User: A proline sits within a helix at this site on the target, L-2-amino-thiazoline-4-carboxylic acid hydrolase. How does my 77-residue minibinder meet the surface around it?

Target: MSAHTNGIGDVPILVKREIEARALAPVYRAIVRELGEERARAILSEAVRELAIAEGAAFADRVDGQTSMRTFIDIQDLWTADNALTHDVLTADDEHYDYKVTHCAYADMYERLGLRDLGTILSCQRDYEFIEGYDDDIVLDRSPSIMMGNDHCLFRYRLRSDDGDAESTTEAD

Starting binder: MESIEEKLEEKIEEFFEKFPKRSELGEDVKEEMKEILEEFINSEGYSYFLFDKIITIFKQLAKVFERERERERERER

Folding the sequences together gives this model.
């Protein structure tokens, strides 16, 4: 089983997120000093959102826009590489992809850096935004989450249906 | 033939030339961005490719900030 590369070859996504966090944190703090935390968080969140949507679209382009639940499942080990996530796949078929994460090294990394309070912006929100850019017919519902203080994350991806996407478009994490 | 460091420093200069000059938020923020980018150039880092990723993130932050400034002006009219 071959996974798609993440486009930069040697660098695991966990390492990439740490580099991003180390670069963004001091810039974010400078914005907080100028505008206050509420507006600084909104600016950071909007920037991350747009980048994540674009990244999802870039991955979709690697299959010429011919995306599906199967193509999405095929790339997921890029995020789990090097034990970045300890997870159990519950369902994986053409219409549903559900898994439970019991350990998240991203959360540990943000904690180690003193940036846990930004972890939902720097990482968790991207899951919703990535899928938005990747395939408009796939929706995510993730609740609960480790970053928000629970003992696991439950990811539930499904194909869009009548009213079925209401929960996946919120940034309630 | 330019070194990779020279190419990256040119990208830093180009980025800051395009940043809106009247952005008062920009001085402290711009200094932080510059220091981070220069630190990355001087390390063995994760390659020139990762440097482009950081530049892209900083460009996105600047773009969102400019948009917020425009929204504020529109609300005041």

Reply: Binder helix 2 lies against that proline, target P26, and its neighbours A23 and V27. Binder helix 3 crosses target L24, I43, L44 and A47 and reaches the charged R39, E46 and E50. Every structure and binding verdict here comes from computation rather than experiment.

User: Binder F40 rests on target I19, and binder R71 pairs with target E46. Is the F40->E + R71->K mutant worth pursuing for binding?

Reply: No, it is predicted to bind far worse, and no reliable pose emerges. Putting a charge against a hydrophobic isoleucine is probably more disruptive than exchanging two positive residues, though the effects aren't separated.

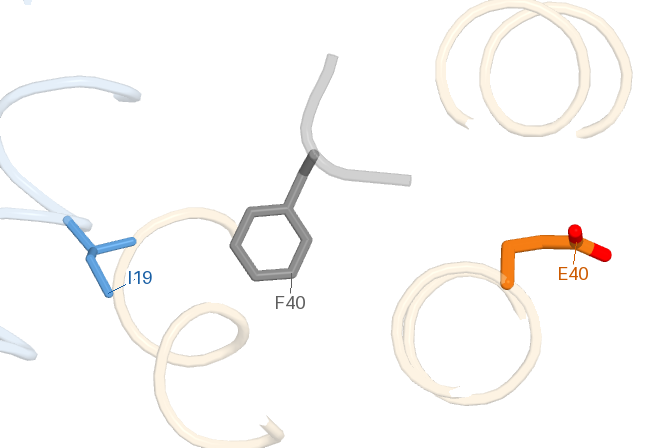
F40->E near target I19, overlaid on the earlier pose, with the old side chain gray, the new one orange and target residues blue. Dashes in these pictures mark polar contacts in a single prediction; the description keeps to bonds found in a majority of the models.

User: In helix 3, I54 touches target I19 and A23, and L61 touches target L24, L44 and A47. Is I54->V + L61->A an improvement or a regression?

Reply: A large predicted regression, with the binder's placement uncertain. Both replacements remove carbon atoms, which likely leaves gaps in the hydrophobic interface.

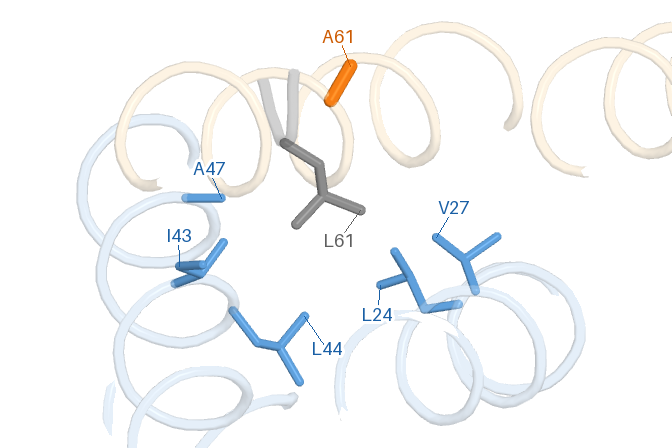
L61->A, overlaid on the earlier pose, with target L24, V27, I43, L44 and A47.

User: E68, further along helix 3, has no steady target partner. Does E68->D favour binding or disfavour it?

Reply: It favours predicted binding and is carried forward. D68 forms a salt bridge with target R39 and lies against target I43. The shorter side chain seems to hold its negative charge where the arginine can meet it.

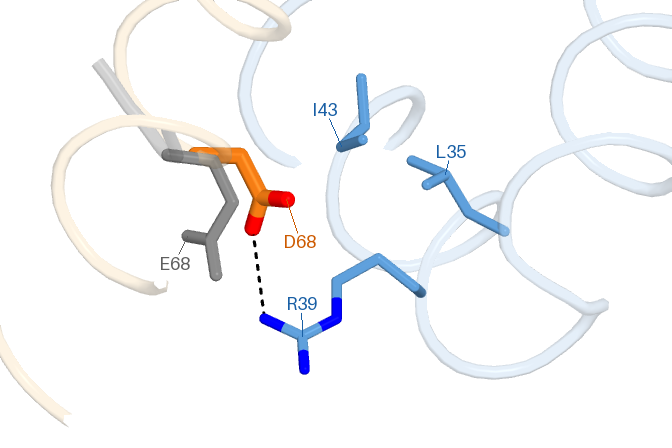
E68->D with target L35, R39 and I43.

User: Binder Q60 touches target A47 and L51 and hydrogen-bonds to E50, while binder R71 still pairs with target E46. Tell me what Q60->N + R71->H does to affinity.

Reply: It leaves predicted affinity about unchanged, so neither is kept. N60 hydrogen-bonds to the backbone of target A47 and still touches L51, while H71 loses the salt bridge. That bridge may be dispensable, or the new bond may compensate.

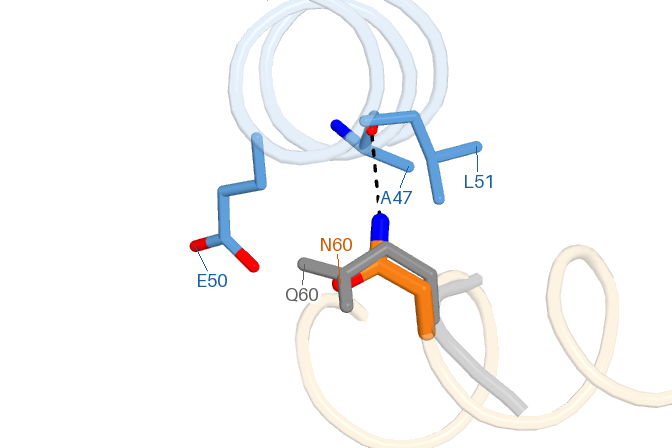
Q60->N with target A47, E50 and L51.

User: E32 in helix 2 lies against target P26 and V27. Does E32->A give better affinity than the best design so far?

Reply: Yes, better modelled affinity, and it joins D68. A32 touches only target V27. Alanine suits a helix and probably spares the cost of stripping water from a charge beside nonpolar residues.

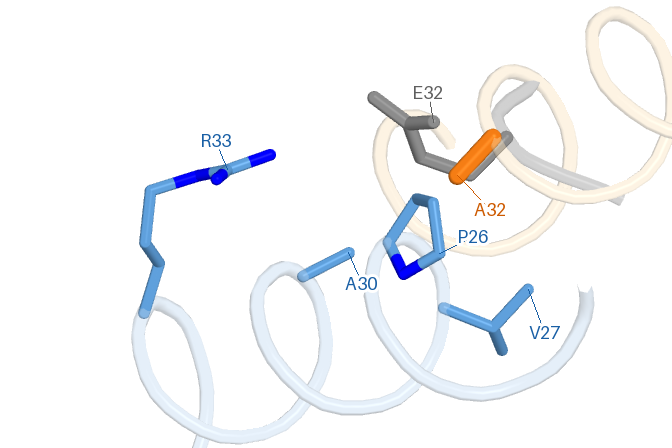
E32->A with target P26, V27, A30 and R33.

User: In helix 3, F58 covers target A23 and V27, and R69 touches target L35 near the likewise positive R39. Is F58->K + R69->N worth pursuing?

Reply: No, it is expected to bind far worse, with no dependable docking arrangement. Any relief of repulsion is probably outweighed by putting lysine on a hydrophobic patch.

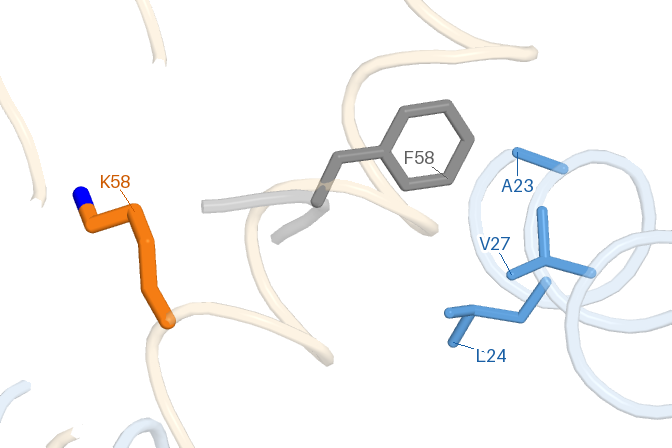
F58->K, overlaid on the earlier pose, with target A23, L24 and V27.

User: F58->W + R71->I changes that same ring and a partner of target E46. Is it an improvement or a regression?

Reply: A predicted regression. W58 hydrogen-bonds to the backbone of target A23 but leaves V27, and I71 makes no lasting contact. Binder V29 also slips from target A30 and I31 onto V27, suggesting that the larger ring displaces helix 2. The lost salt bridge may contribute too.

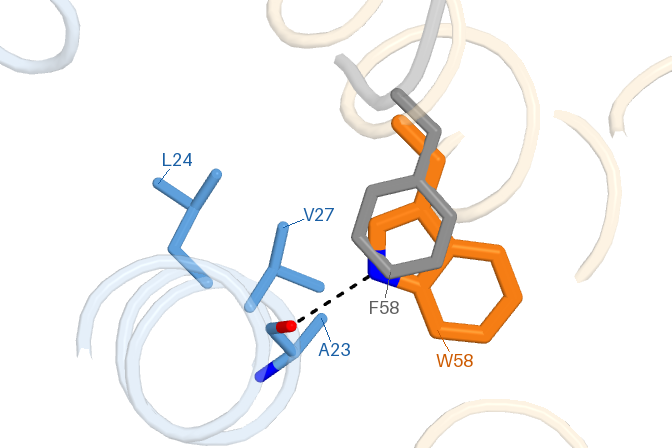
F58->W with target A23, L24 and V27.

User: Binder A32 touches target V27, and I57 in helix 3 touches target E20, L24 and L51. Does A32->L + I57->R favour binding?

Reply: It strongly disfavours it in the prediction, which finds no trustworthy pose. Both side chains grow, so crowding is plausible, as is a cost for burying arginine among leucines.

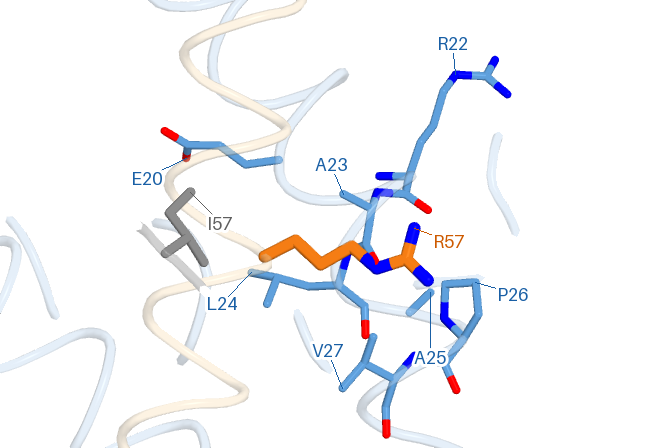
I57->R, overlaid on the earlier pose, with target residues including E20, A23 and L24.

User: V29 in helix 2 sits on target A30 and I31. With that same I57 also changing, what does V29->I + I57->N do to affinity?

Reply: It raises computed affinity, and both stay. I29 keeps the same partners, N57 retains target L24 and L51 but leaves E20, and binder F58 gains target L24. Isoleucine may fill its space better, or asparagine may let the neighbouring ring settle; neither is tested alone.

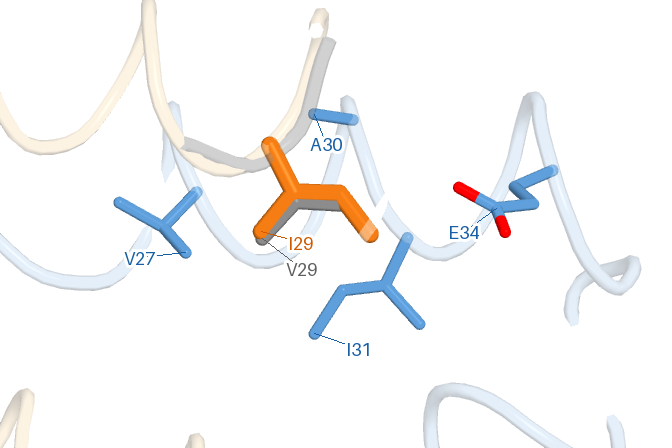
V29->I with target V27, A30, I31 and E34.

User: Binder loop residue L25 has no stable contact, and I36 in helix 2 meets target A23 and P26. Does L25->M + I36->V give better affinity than the best design so far?

Reply: Yes, better predicted affinity, so both are kept. V36 holds the same partners, and M25 only grazes target E34. However, E34 gains a hydrogen bond from the binder's G26 backbone and contact with binder I29, so this end of helix 2 may sit more snugly.

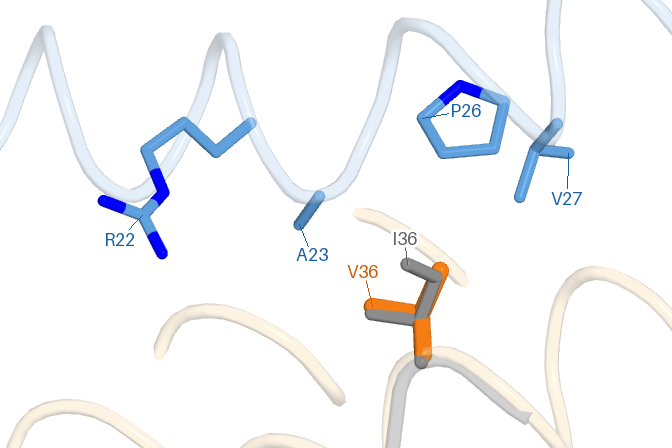
I36->V with target R22, A23, P26 and V27.

User: In helix 3, L50 now touches target V11, N57 touches target L51, and R67 pairs with target E46 and E50. Is L50->T + N57->M + R67->M worth pursuing?

Reply: Not for predicted binding, which is about the same, so it is set aside. T50 meets target I19, and M57 spans target E20, L24 and L51, but M67 loses both salt bridges. Added packing may offset the lost charge pairing.

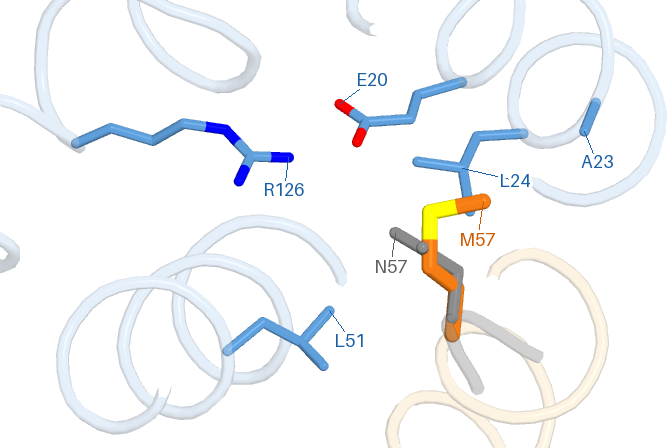
N57->M with target E20, A23, L24, L51 and R126.

User: In helix 2, A32 rests on target V27 and F40 on target I19. Is A32->G + F40->P an improvement or a regression?

Reply: A large computed regression. G32 just brushes target P26, P40 has no steady partner, and the loop's hydrogen bond to target E34 disappears. Glycine is flexible and proline lacks a backbone hydrogen-bond donor, so they probably destabilise the helix as well as removing packing.

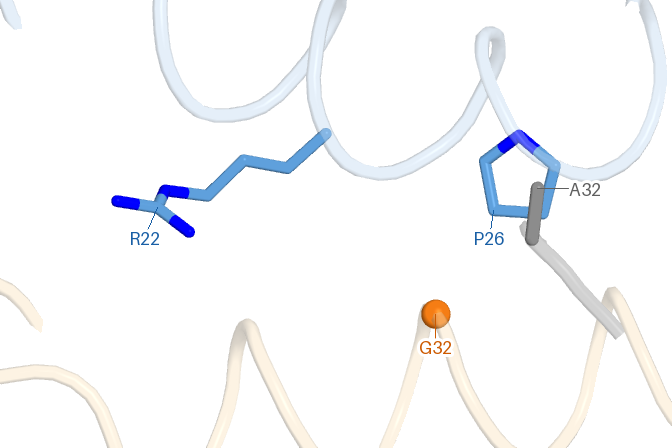
A32->G with target R22 and P26, the old binder overlaid on the new pose.

User: Binder L50 still contacts target V11. Does L50->Q favour binding or disfavour it?

Reply: Neither, the prediction suggests, so leucine stays. Q50 lies against target I19 instead, as threonine does. The position seems able to trade one contact for another.

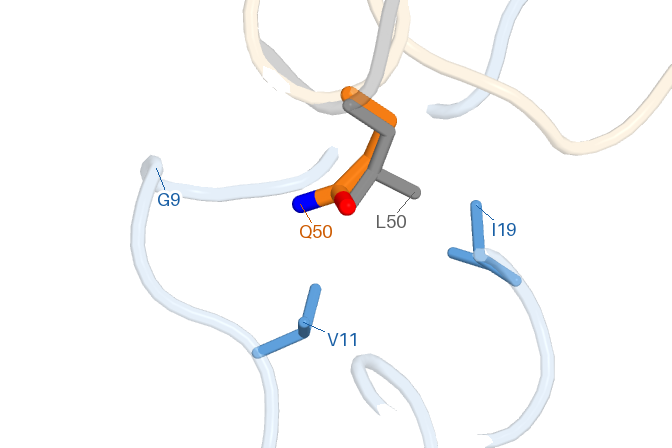
L50->Q with target G9, V11 and I19.

User: In the binder's loops, E24 grazes target E34 and E44 has no regular partner. K53 in helix 3 sits near target K16. What does E24->Y + E44->K + K53->N do to affinity?

Reply: It raises predicted affinity, and all three are kept. N53 hydrogen-bonds to target E20 and touches target I8, which binder L50 now reaches too. Y24 and K44 gain no contacts. Exchanging repulsion between lysines for a hydrogen bond is the likeliest explanation, although the loop replacements also alter charge and could contribute.

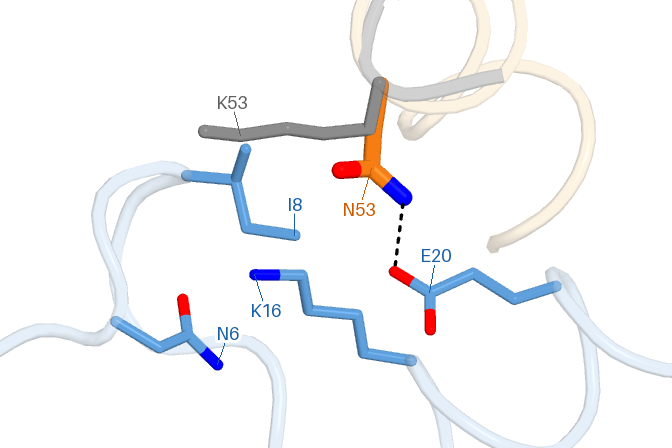
K53->N with target N6, I8, K16 and E20.

User: M33 in helix 2 touches target V27, and binder Q60 still meets target A47, E50 and L51. Does M33->I + Q60->L give better affinity than the best design so far?

Reply: No, about equal modelled affinity, and neither is adopted. I33 keeps target V27, while L60 lies against target E50 and L51 without the hydrogen bond. Nonpolar contact may substitute for that bond.

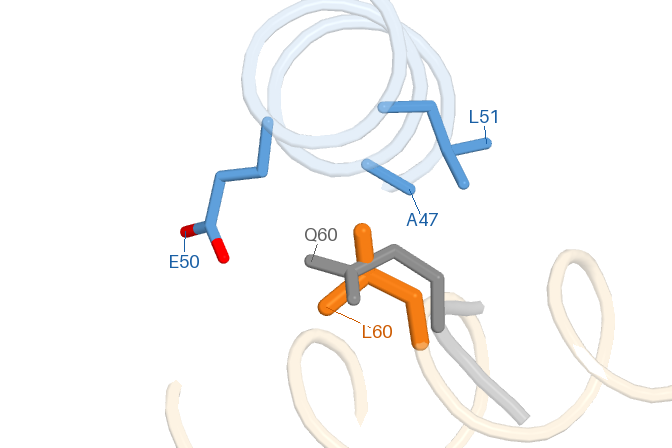
Q60->L with target A47, E50 and L51.

User: Which design is best overall?

Reply: The one carrying E24->Y + L25->M + V29->I + E32->A + I36->V + E44->K + K53->N + I57->N + E68->D. It is predicted to bind far better than the start, with a confidently modelled interface.

Final binder: MESIEEKLEEKIEEFFEKFPKRSYMGEDIKEAMKEVLEEFINSKGYSYFLFDNIITNFKQLAKVFERDRERERERER

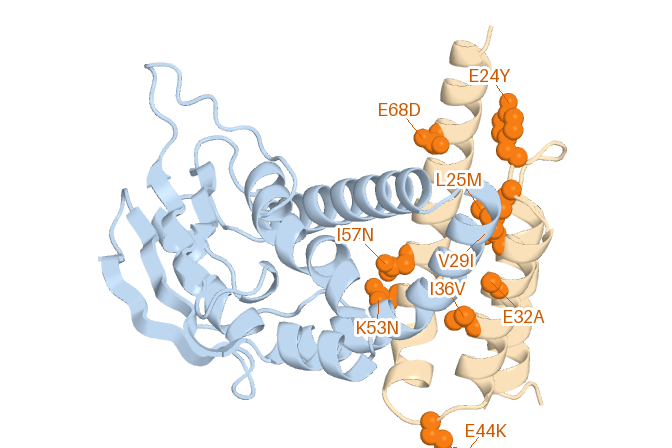
The final complex, with the target pale blue, the binder pale orange and side chains that differ from the start as orange spheres.

User: What does this target want from a binder?

Reply: The predictions favour two helices presenting a hydrophobic face. Binder F40 and I54 cover target I19 and A23, binder F58 covers target A23, L24 and V27, and binder L61, V64 and F65 gather around target I43. Alanine suits binder position 32, while isoleucine at 29, valine at 36 and asparagine at 57 are favoured in the combinations tried.

Around that core, the predictions favour complementary polar groups: aspartate at binder 68 for target R39 and, less certainly, asparagine at binder 53 for target E20. Binder R67 and R71 pair with target glutamates, though each can be lost in a mutant that performs on par. Binder positions 33, 50 and 60 also appear tolerant.

The changes to avoid, all inferred from paired replacements, are charges at binder 40, 57 or 58, extra bulk at 32 or 58, shrinking 54 and 61 together, and glycine or proline within helix 2.